# Nanobody designs against a Desulfosarcina PadR domain protein

The target is the transcription regulator PadR N-terminal domain-containing protein from Desulfosarcina.

Target sequence: MNRNSVGPAMSQKIFSMNLEVETVSLYLLCCAVADTGAAITRTTLQDKWNGSRASLERELRRLEEKNILCRDDAEAEGYPVYQMVGEKRWR

Starting nanobody (both chains are numbered sequentially): EVQLVESGGGLVQAGGSLGLSCSASGLDFSEEIMGWYRQAPGKQREFVARILASGITNYADTVKGRFTISRDNAKNTVYLQMNSLKPEDTAVYYCSSRVSYDTRYWGQGTLVTVSS

Predicted structure:
């Protein structure tokens, strides 16, 4: 009755966007963080990211540019938080 | 077309409470990050609160424990409950929606005046 997807689920579209392995890896990490109910932040990602901080920043930008992630860090934002975007709006 | 319409502003005494609401149209509301910002005269707009599609919330340090953001996806409405108001909370309050990497929408704002 209510046993459809009840939270963020990994989208198979990620594999058809010609993305680098490292970019797909960050996407999958974001899915895992979201599945625990935790906010997607640099802190929650850094704990599990095996690469450098610089690579994490680079891969985050790549996902944002594809509109796979969206962050809310307007003018006065001190603590950016990311939200996964539905696959229909990916670029 | 996207519209965000704030309501509930007004004059209130220090220590009092006031509830704001923001009605959204033209958005896939249940999927969007919604937020409240404010701008006092002569100051830059500052973050107040946000709520993600998942329901996760964040607050500016200056309002934690006094303000509560919530959403009702059935009514396409986001709320800001403001308690223990102080004169420094006097500002125009703006509803905002972050819909993509490079797209954010703003309401026209509602004035809140807190008198001492």
């Amino acid at each position: 009755m209510n046993r459809n997807s009840v939270g963020p689920a990994m989208s198979q579209k990620i594999f058809s966007m010609n993305l680098e392995v490292e970019t797909v890896s960050l996407y999958l990490l974001c899915c895992a963080v979201a599945d625990t109910g935790a906010a997607i932040t640099r802190t929650t990602l850094q704990d599990k990211w095996n690469g450098s901080r610089a690579s994490l920043e680079r891969e985050l930008r790549r996902l944002e540019e594809k509109n796979i992630l969206c962050r809310d860090d307007a003018e006065a934002e001190g603590y950016p938080v990311y939200q996964m975007v539905g696959e229909k709006r990916w670029r | 077309e996207v519209q965000l319409v704030e309501s509930g502003g007004g004059l209130v005494q220090a220590g009092g409470s006031l509830g704001l609401s923001c009605s959204a149209s033209g958005l896939d509301f249940s999927e969007e990050i919604m937020g409240w910002y404010r701008q006092a005269p002569g100051k830059q707009r500052e973050f107040v609160a946000r709520i993600l599609a998942s329901g996760i919330t964040n607050y500016a340090d200056t309002v934690k424990g006094r303000f509560t953001i919530s959403r009702d996806n059935a009514k396409n409405t986001v709320y800001l409950q403001m308690n223990s108001l102080k004169p420094e909370d006097t500002a125009v309050y703006y509803c905002s929606s972050r819909v993509s990497y490079d797209t954010r929408y703003w309401g026209q704002g509602t004035l809140v005046t807190v008198s001492s």

All structures and effects on binding described here are computed predictions, not measurements.

## Design 1: Val99Tyr

Put simply, Val99Tyr is predicted to leave the binder holding the target about as tightly as before. In CDR3, Val99 makes a backbone hydrogen bond to target Arg89, whereas the larger tyrosine packs against that residue instead. Binder Phe47 and Arg50 gain packing on target Ala74 and Val81, but binder Tyr37 loses its hydrogen bond to target Asp72, and binder Asp102 its salt bridge to target Arg91. Gains and losses seem to cancel, and the starting design remains the incumbent.

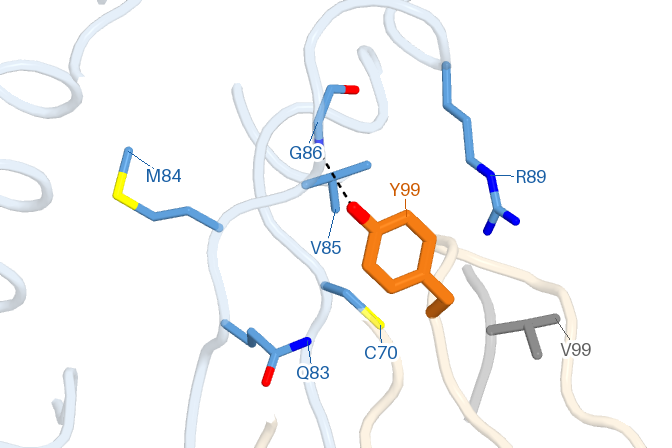
Val99Tyr near target Cys70, Gln83 and Arg89, with the old side chain in gray, the new one in orange and target residues in blue. These views use one predicted model apiece and draw its polar contacts as dashes; only those that persist from model to model count as bonds in the text.

## Design 2: Glu32Trp and Arg50Lys

Against the incumbent, Glu32Trp with Arg50Lys is at a large disadvantage in predicted binding, and no reliable pose emerges. Glu32 in CDR1 normally forms a salt bridge with target Arg89, which tryptophan cannot make. Arg50 in CDR2 grips target Asp72 through packing, a salt bridge and a hydrogen bond to its backbone; lysine keeps the charge but changes the bonding geometry. This design cannot separate the two edits, and neither is kept.

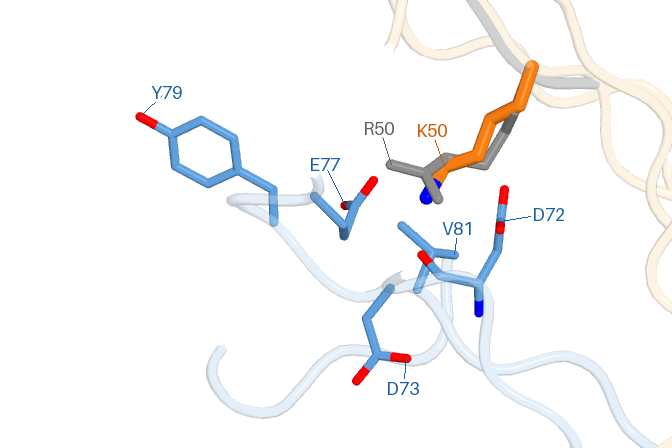
Arg50Lys, laid onto the earlier design's pose, near target Asp72, Asp73 and Val81.

## Design 3: Arg98Lys and Val99Tyr

The predicted binding verdict on Arg98Lys with Val99Tyr is an improvement. Like arginine, Lys98 in CDR3 packs on target Cys70 and hydrogen-bonds to the backbone of target Arg71. Tyr99 now both packs on target Arg89 and retains the backbone hydrogen bond. The changes at binder Phe47, Arg50 and Tyr37 from design 1 recur, but the Asp102 salt bridge survives. Since Val99Tyr alone is neutral, the slimmer lysine may help the loop accommodate the ring. Both edits enter the incumbent.

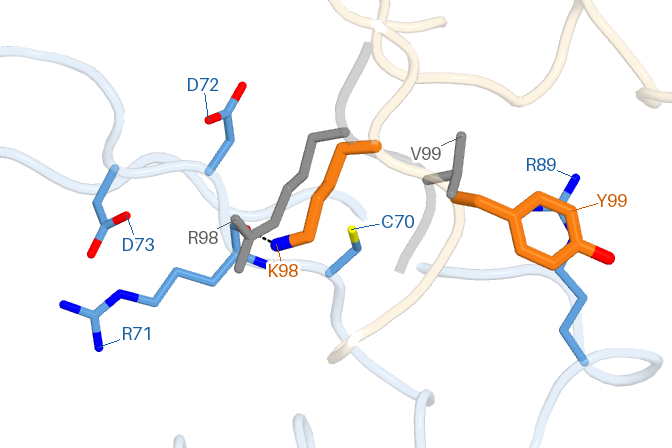
Arg98Lys and Val99Tyr with target Cys70, Arg71, Asp72 and Arg89.

## Design 4: Asp102Val

With Asp102Val introduced, predicted affinity falls sharply, and the complex cannot be modelled with confidence. Asp102 in CDR3 pairs with target Arg91, and valine has no charge to offer it. Design 1 loses that salt bridge without a net penalty, so the branched, hydrophobic side chain may also disturb the loop. Asp102 stays.

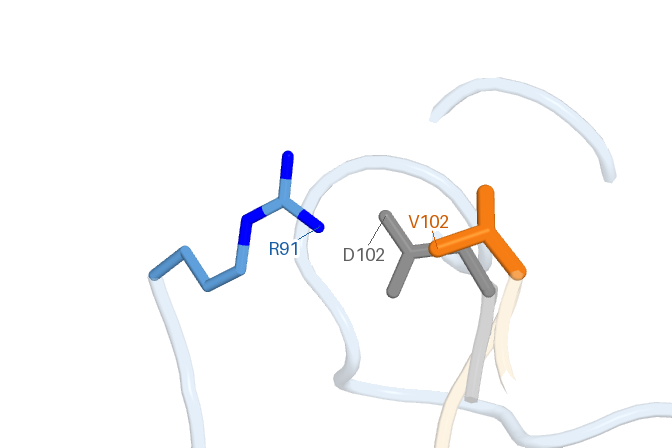
Asp102Val beside target Arg91.

## Design 5: Ile56Pro

In short, Ile56Pro makes the binder stick less tightly in the prediction. Ile56 in CDR2 packs on Ala39 in a target loop. Proline still touches that alanine, but binder Tyr101 loses its packing on target Glu65. A shorter, more constrained residue may seat the binder slightly differently, and the edit is dropped.

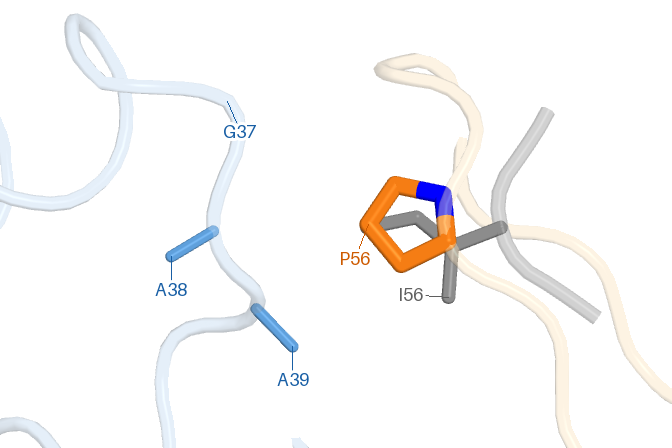
Ile56Pro beside target Gly37, Ala38 and Ala39.

## Design 6: Glu32Trp

Glu32Trp against the incumbent is roughly a tie in predicted binding. The salt bridge to target Arg89 disappears, and tryptophan only brushes target Gln83, so that charge pair appears dispensable. This points to Arg50Lys as the likelier problem in design 2, although the background has since changed. The incumbent stands.

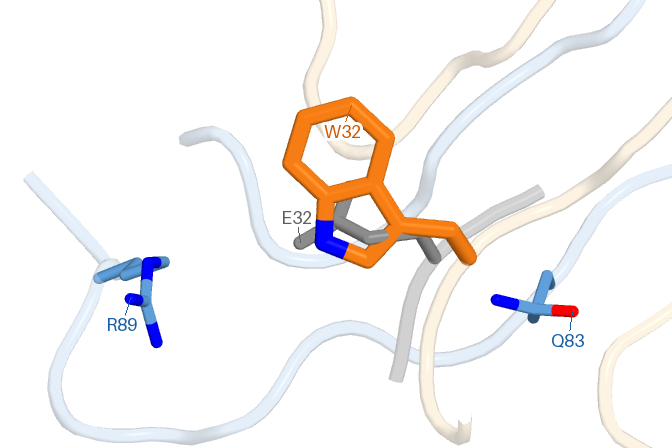
Glu32Trp near target Gln83 and Arg89.

## Design 7: Ile56Val

For Ile56Val, the verdict is weaker predicted binding. Valine is one carbon shorter than isoleucine and hardly reaches target Ala39. Taken with the proline result, this suggests that the small hydrophobic contact benefits from isoleucine's length and shape. Ile56 is retained.

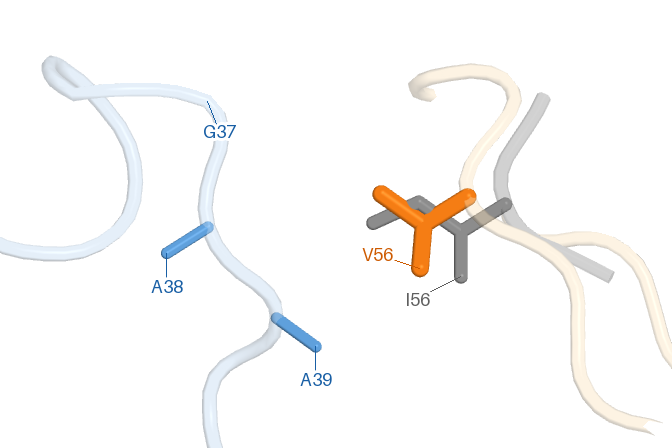
Ile56Val next to target Gly37, Ala38 and Ala39.

## Design 8: Lys98Ile

Once Lys98Ile is introduced, computed affinity drops steeply, with no dependable pose. Lysine lays its chain on target Cys70 and hydrogen-bonds to the backbone of target Arg71. Isoleucine is shorter, branched and has no side-chain donor, so it probably cannot do both jobs. The edit is discarded.

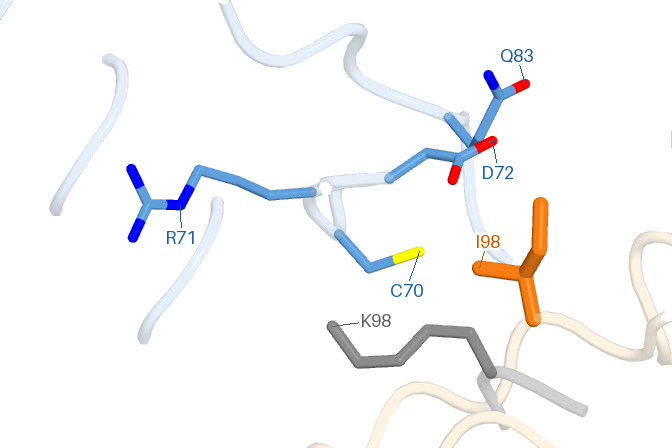
Lys98Ile with target Cys70, Arg71, Asp72 and Gln83.

## Design 9: Leu52Arg

Simply put, Leu52Arg is expected to make the binder hold on far less tightly, and its placement on the target becomes uncertain. Leu52 in CDR2 rests on Val81 in a target strand. A long, charged side chain is plausibly a poor match for this hydrophobic spot, especially beside the binder's own Arg50. Leu52 stays.

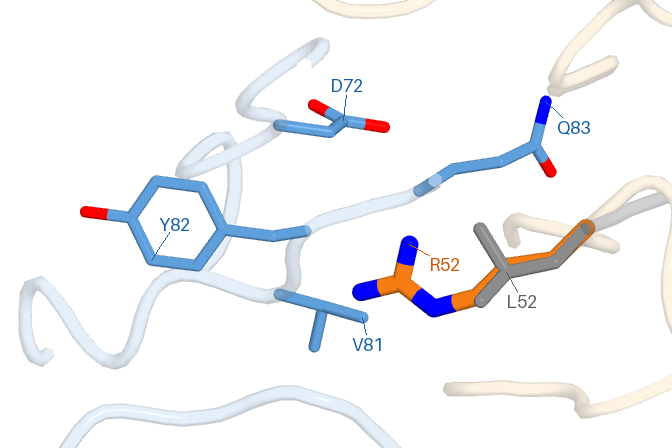
Leu52Arg, overlaid on the earlier design's pose, near target Asp72, Val81 and Gln83.

## Design 10: Glu31Pro and Tyr99Arg

Comparing Glu31Pro plus Tyr99Arg with the incumbent, predicted binding strongly favors the incumbent, and the variant has no trustworthy pose. Glu31 in CDR1 makes a backbone hydrogen bond to target Gln83, which proline could disrupt by constraining the loop. Arg99 replaces a ring packed on target Arg89 with a like charge. Either edit could be responsible, and neither is carried forward.

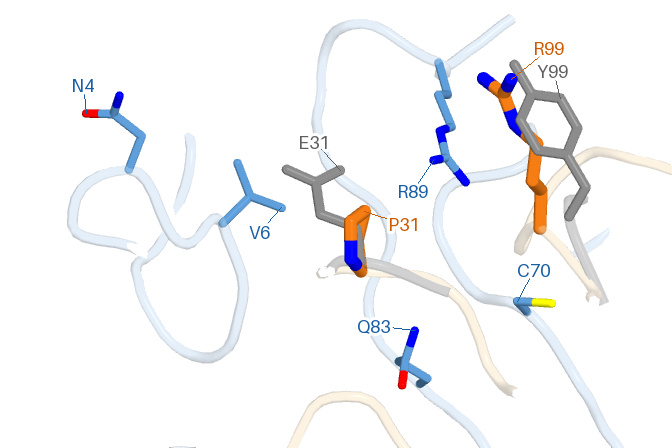
Tyr99Arg and Glu31Pro, placed on the earlier design's pose, near target Cys70, Gln83 and Arg89.

## Design 11: Ala53Tyr

The computed verdict on Ala53Tyr is that binding worsens. This CDR2 position keeps its backbone hydrogen bond to target Gln83. Binder Glu31 even gains a hydrogen bond to the backbone of target Gly86 and a salt bridge to target Arg89, while binder Leu52 adds packing on Gln83. These contacts do not explain the decline, and Ala53 is kept.

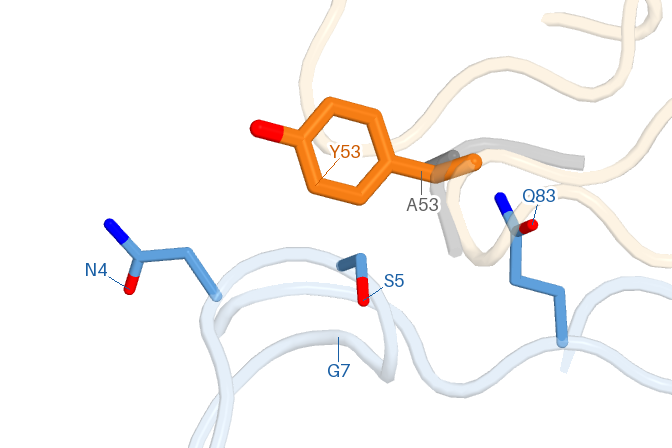
Ala53Tyr near target Asn4, Ser5, Gly7 and Gln83.

## Design 12: Glu32Thr

With Glu32Thr in place, predicted affinity rises. Threonine gives up the salt bridge to target Arg89 and only grazes target Gln83. Tryptophan does the same without benefit, so the contacts do not account for the gain; a small polar residue may simply suit CDR1 better. Thr32 joins the incumbent.

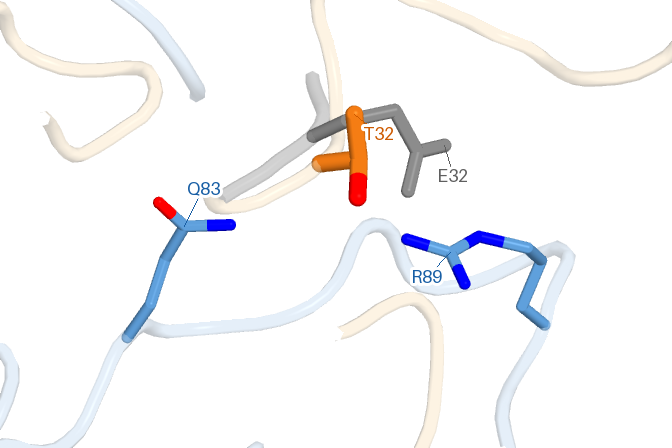
Glu32Thr near target Gln83 and Arg89.

## Design 13: Ile33Gly

In plain terms, Ile33Gly is predicted to loosen binding greatly, leaving no well-defined pose. Ile33 in CDR1 packs on both Asp72 and Gln83 in the target's strands. Glycine removes that side chain altogether, probably leaving a gap and a more flexible backbone. The edit is not kept.

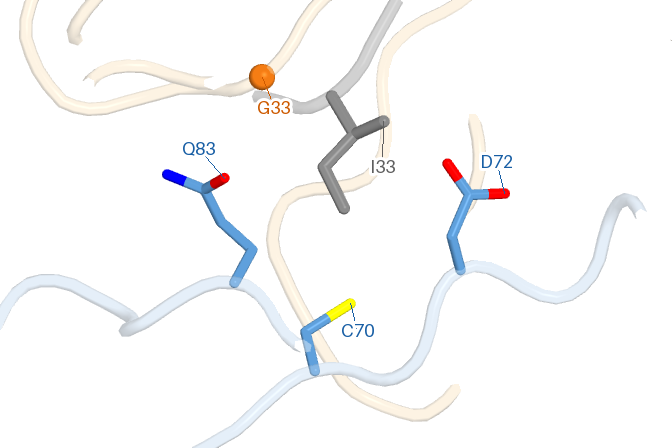
Ile33Gly facing target Cys70, Asp72 and Gln83.

## Design 14: Lys98His

Between Lys98His and the incumbent, the incumbent has a wide lead in predicted binding. Histidine packs on target Asp72, abandoning lysine's contacts with target Cys70 and the Arg71 backbone. Binder Tyr99 loses its backbone hydrogen bond to target Arg89, and binder Tyr101 moves from target Glu64 and Glu65 onto Arg71. Together with the isoleucine result, this suggests that a long, flexible donor holds CDR3 in place. Lys98 remains.

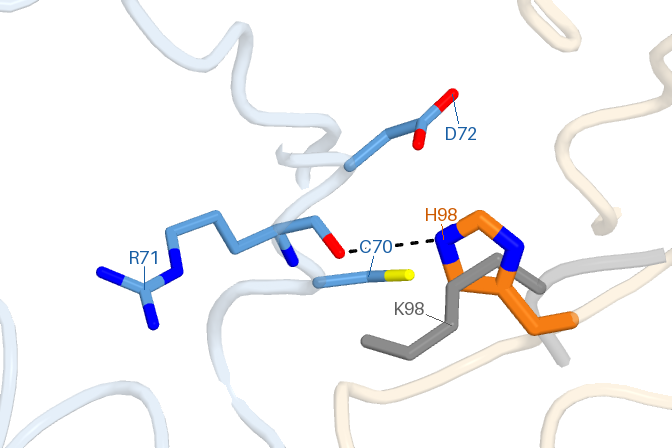
Lys98His with target Cys70, Arg71 and Asp72.

## Design 15: Tyr101Met

The verdict for Tyr101Met is that predicted binding stays about level. Tyr101 in CDR3 packs on Glu64 and Glu65 in a target helix and makes a backbone hydrogen bond to target Asn67. Methionine keeps the packing but loses the bond, so a sizeable side chain seems sufficient even without a ring. The incumbent keeps tyrosine.

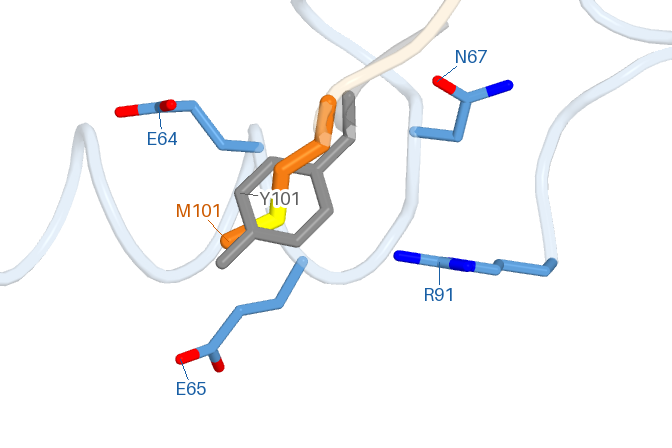
Tyr101Met near target Glu64, Glu65 and Asn67.

## Design 16: Glu31Trp

Introducing Glu31Trp lowers predicted affinity by a large margin. Tryptophan packs on target Pro8, Met84, Val85 and Gly86, but the backbone hydrogen bond to target Gln83 is gone. Binder Tyr99 also loses its backbone bond to target Arg89, and binder Tyr101 its packing on target Glu65. Fitting the ring may pull the binder out of alignment, and the edit is dropped.

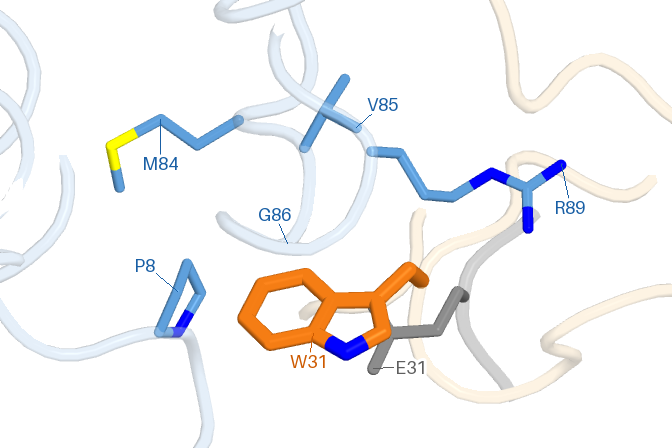
Glu31Trp near target Pro8, Met84, Val85 and Gly86.

## Design 17: Glu31Phe

Put simply, Glu31Phe makes the modelled binder stick much less tightly. Phenylalanine packs on target Pro8 and Gly86, and binder Tyr101 gains packing on target Asn67. As with tryptophan, however, the backbone bonds from binder position 31 to target Gln83 and from binder Tyr99 to target Arg89 both disappear. Aromatic packing here seems a poor trade for those bonds, so Glu31 stays.

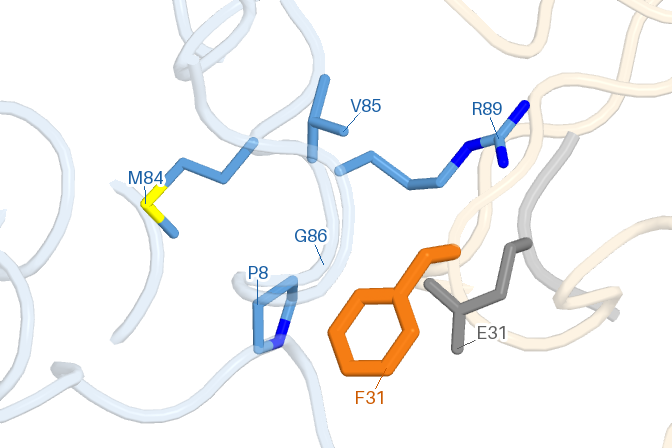
Glu31Phe near target Pro8, Gly86 and Arg89.

## Design 18: Arg50His

Arg50His versus the incumbent comes out about even in predicted binding. Histidine packs on and hydrogen-bonds to target Asp72, but lacks arginine's salt bridge, its bond to the Asp72 backbone and its packing on target Val81. Binder Tyr37 regains its hydrogen bond to Asp72, and binder Ile33 adds packing on target Cys70 and Arg71, while binder Lys98 leaves Cys70. Other polar contacts can apparently replace the charge pair. The incumbent keeps Arg50.

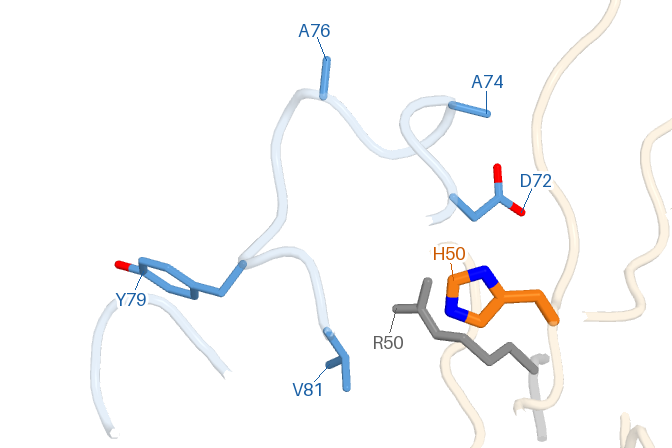
Arg50His with target Asp72, Ala74 and Val81.

## Design 19: Ser100Asn

The binding verdict on Ser100Asn is a predicted improvement. Ser100 in CDR3 makes only glancing contact with target Asn67, Cys70, Arg89 and Arg91. Asparagine's longer amide, which can both donate and accept, hydrogen-bonds to Asn67 and Arg89 and packs on Asn67. Binder Glu31 gains a salt bridge to Arg89, and binder Tyr101 gains packing on Asn67. This fuller polar network probably explains the gain, and Asn100 enters the incumbent.

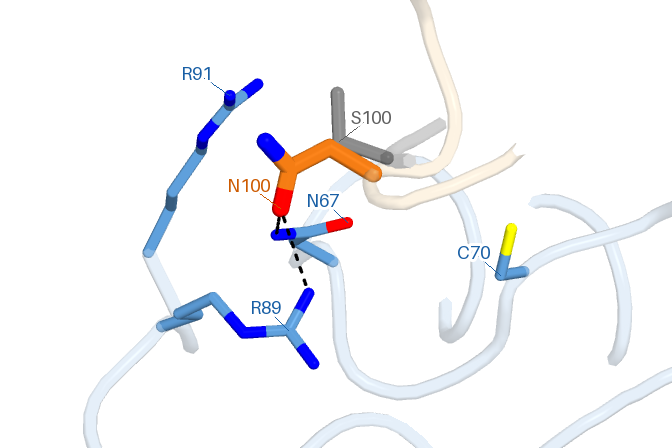
Ser100Asn among target Asn67, Cys70, Arg89 and Arg91.

## The best design

The best design carries Glu32Thr, Arg98Lys, Val99Tyr and Ser100Asn. It is predicted to bind far better than the starting nanobody, with a confidently modelled interface.

Its sequence: EVQLVESGGGLVQAGGSLGLSCSASGLDFSETIMGWYRQAPGKQREFVARILASGITNYADTVKGRFTISRDNAKNTVYLQMNSLKPEDTAVYYCSSKYNYDTRYWGQGTLVTVSS

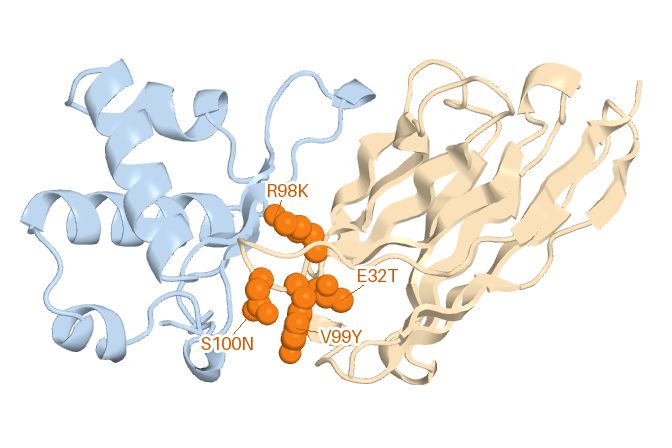
The whole final complex, with the target in pale blue, the binder in pale orange and side chains that differ from the start as orange spheres.

## What this target wants from a binder

Against the target's strands, the predictions favor hydrophobic packing from binder Ile33 on Asp72 and Gln83 and from binder Leu52 on Val81, with binder Ile56 reaching the adjacent Ala39. Target Asp72 suits polar partners: binder Arg50 and Arg104 form salt bridges with it, and histidine is tolerated at 50. Target Gln83 pairs with the backbone of binder Glu31 and Ala53.

In CDR3, the predictions favor a long, flexible donor at 98 for the target Arg71 backbone, best as lysine paired with Tyr99 on target Arg89. They also favor an amide at 100 linking target Asn67 and Arg89, tyrosine or methionine at 101 against target Glu64 and Glu65, and aspartate at 102 facing target Arg91. In CDR1, position 32 does best with threonine and needs no salt bridge.

The predictions disfavor aromatic rings at binder position 31, glycine at 33, arginine at 52, tyrosine at 53, valine or proline at 56, isoleucine or histidine at 98, and valine at 102. Lys50, Pro31 and Arg99 are suspect but appear only in paired edits. New packing is not favored when it costs the backbone hydrogen bonds to target Gln83 and Arg89.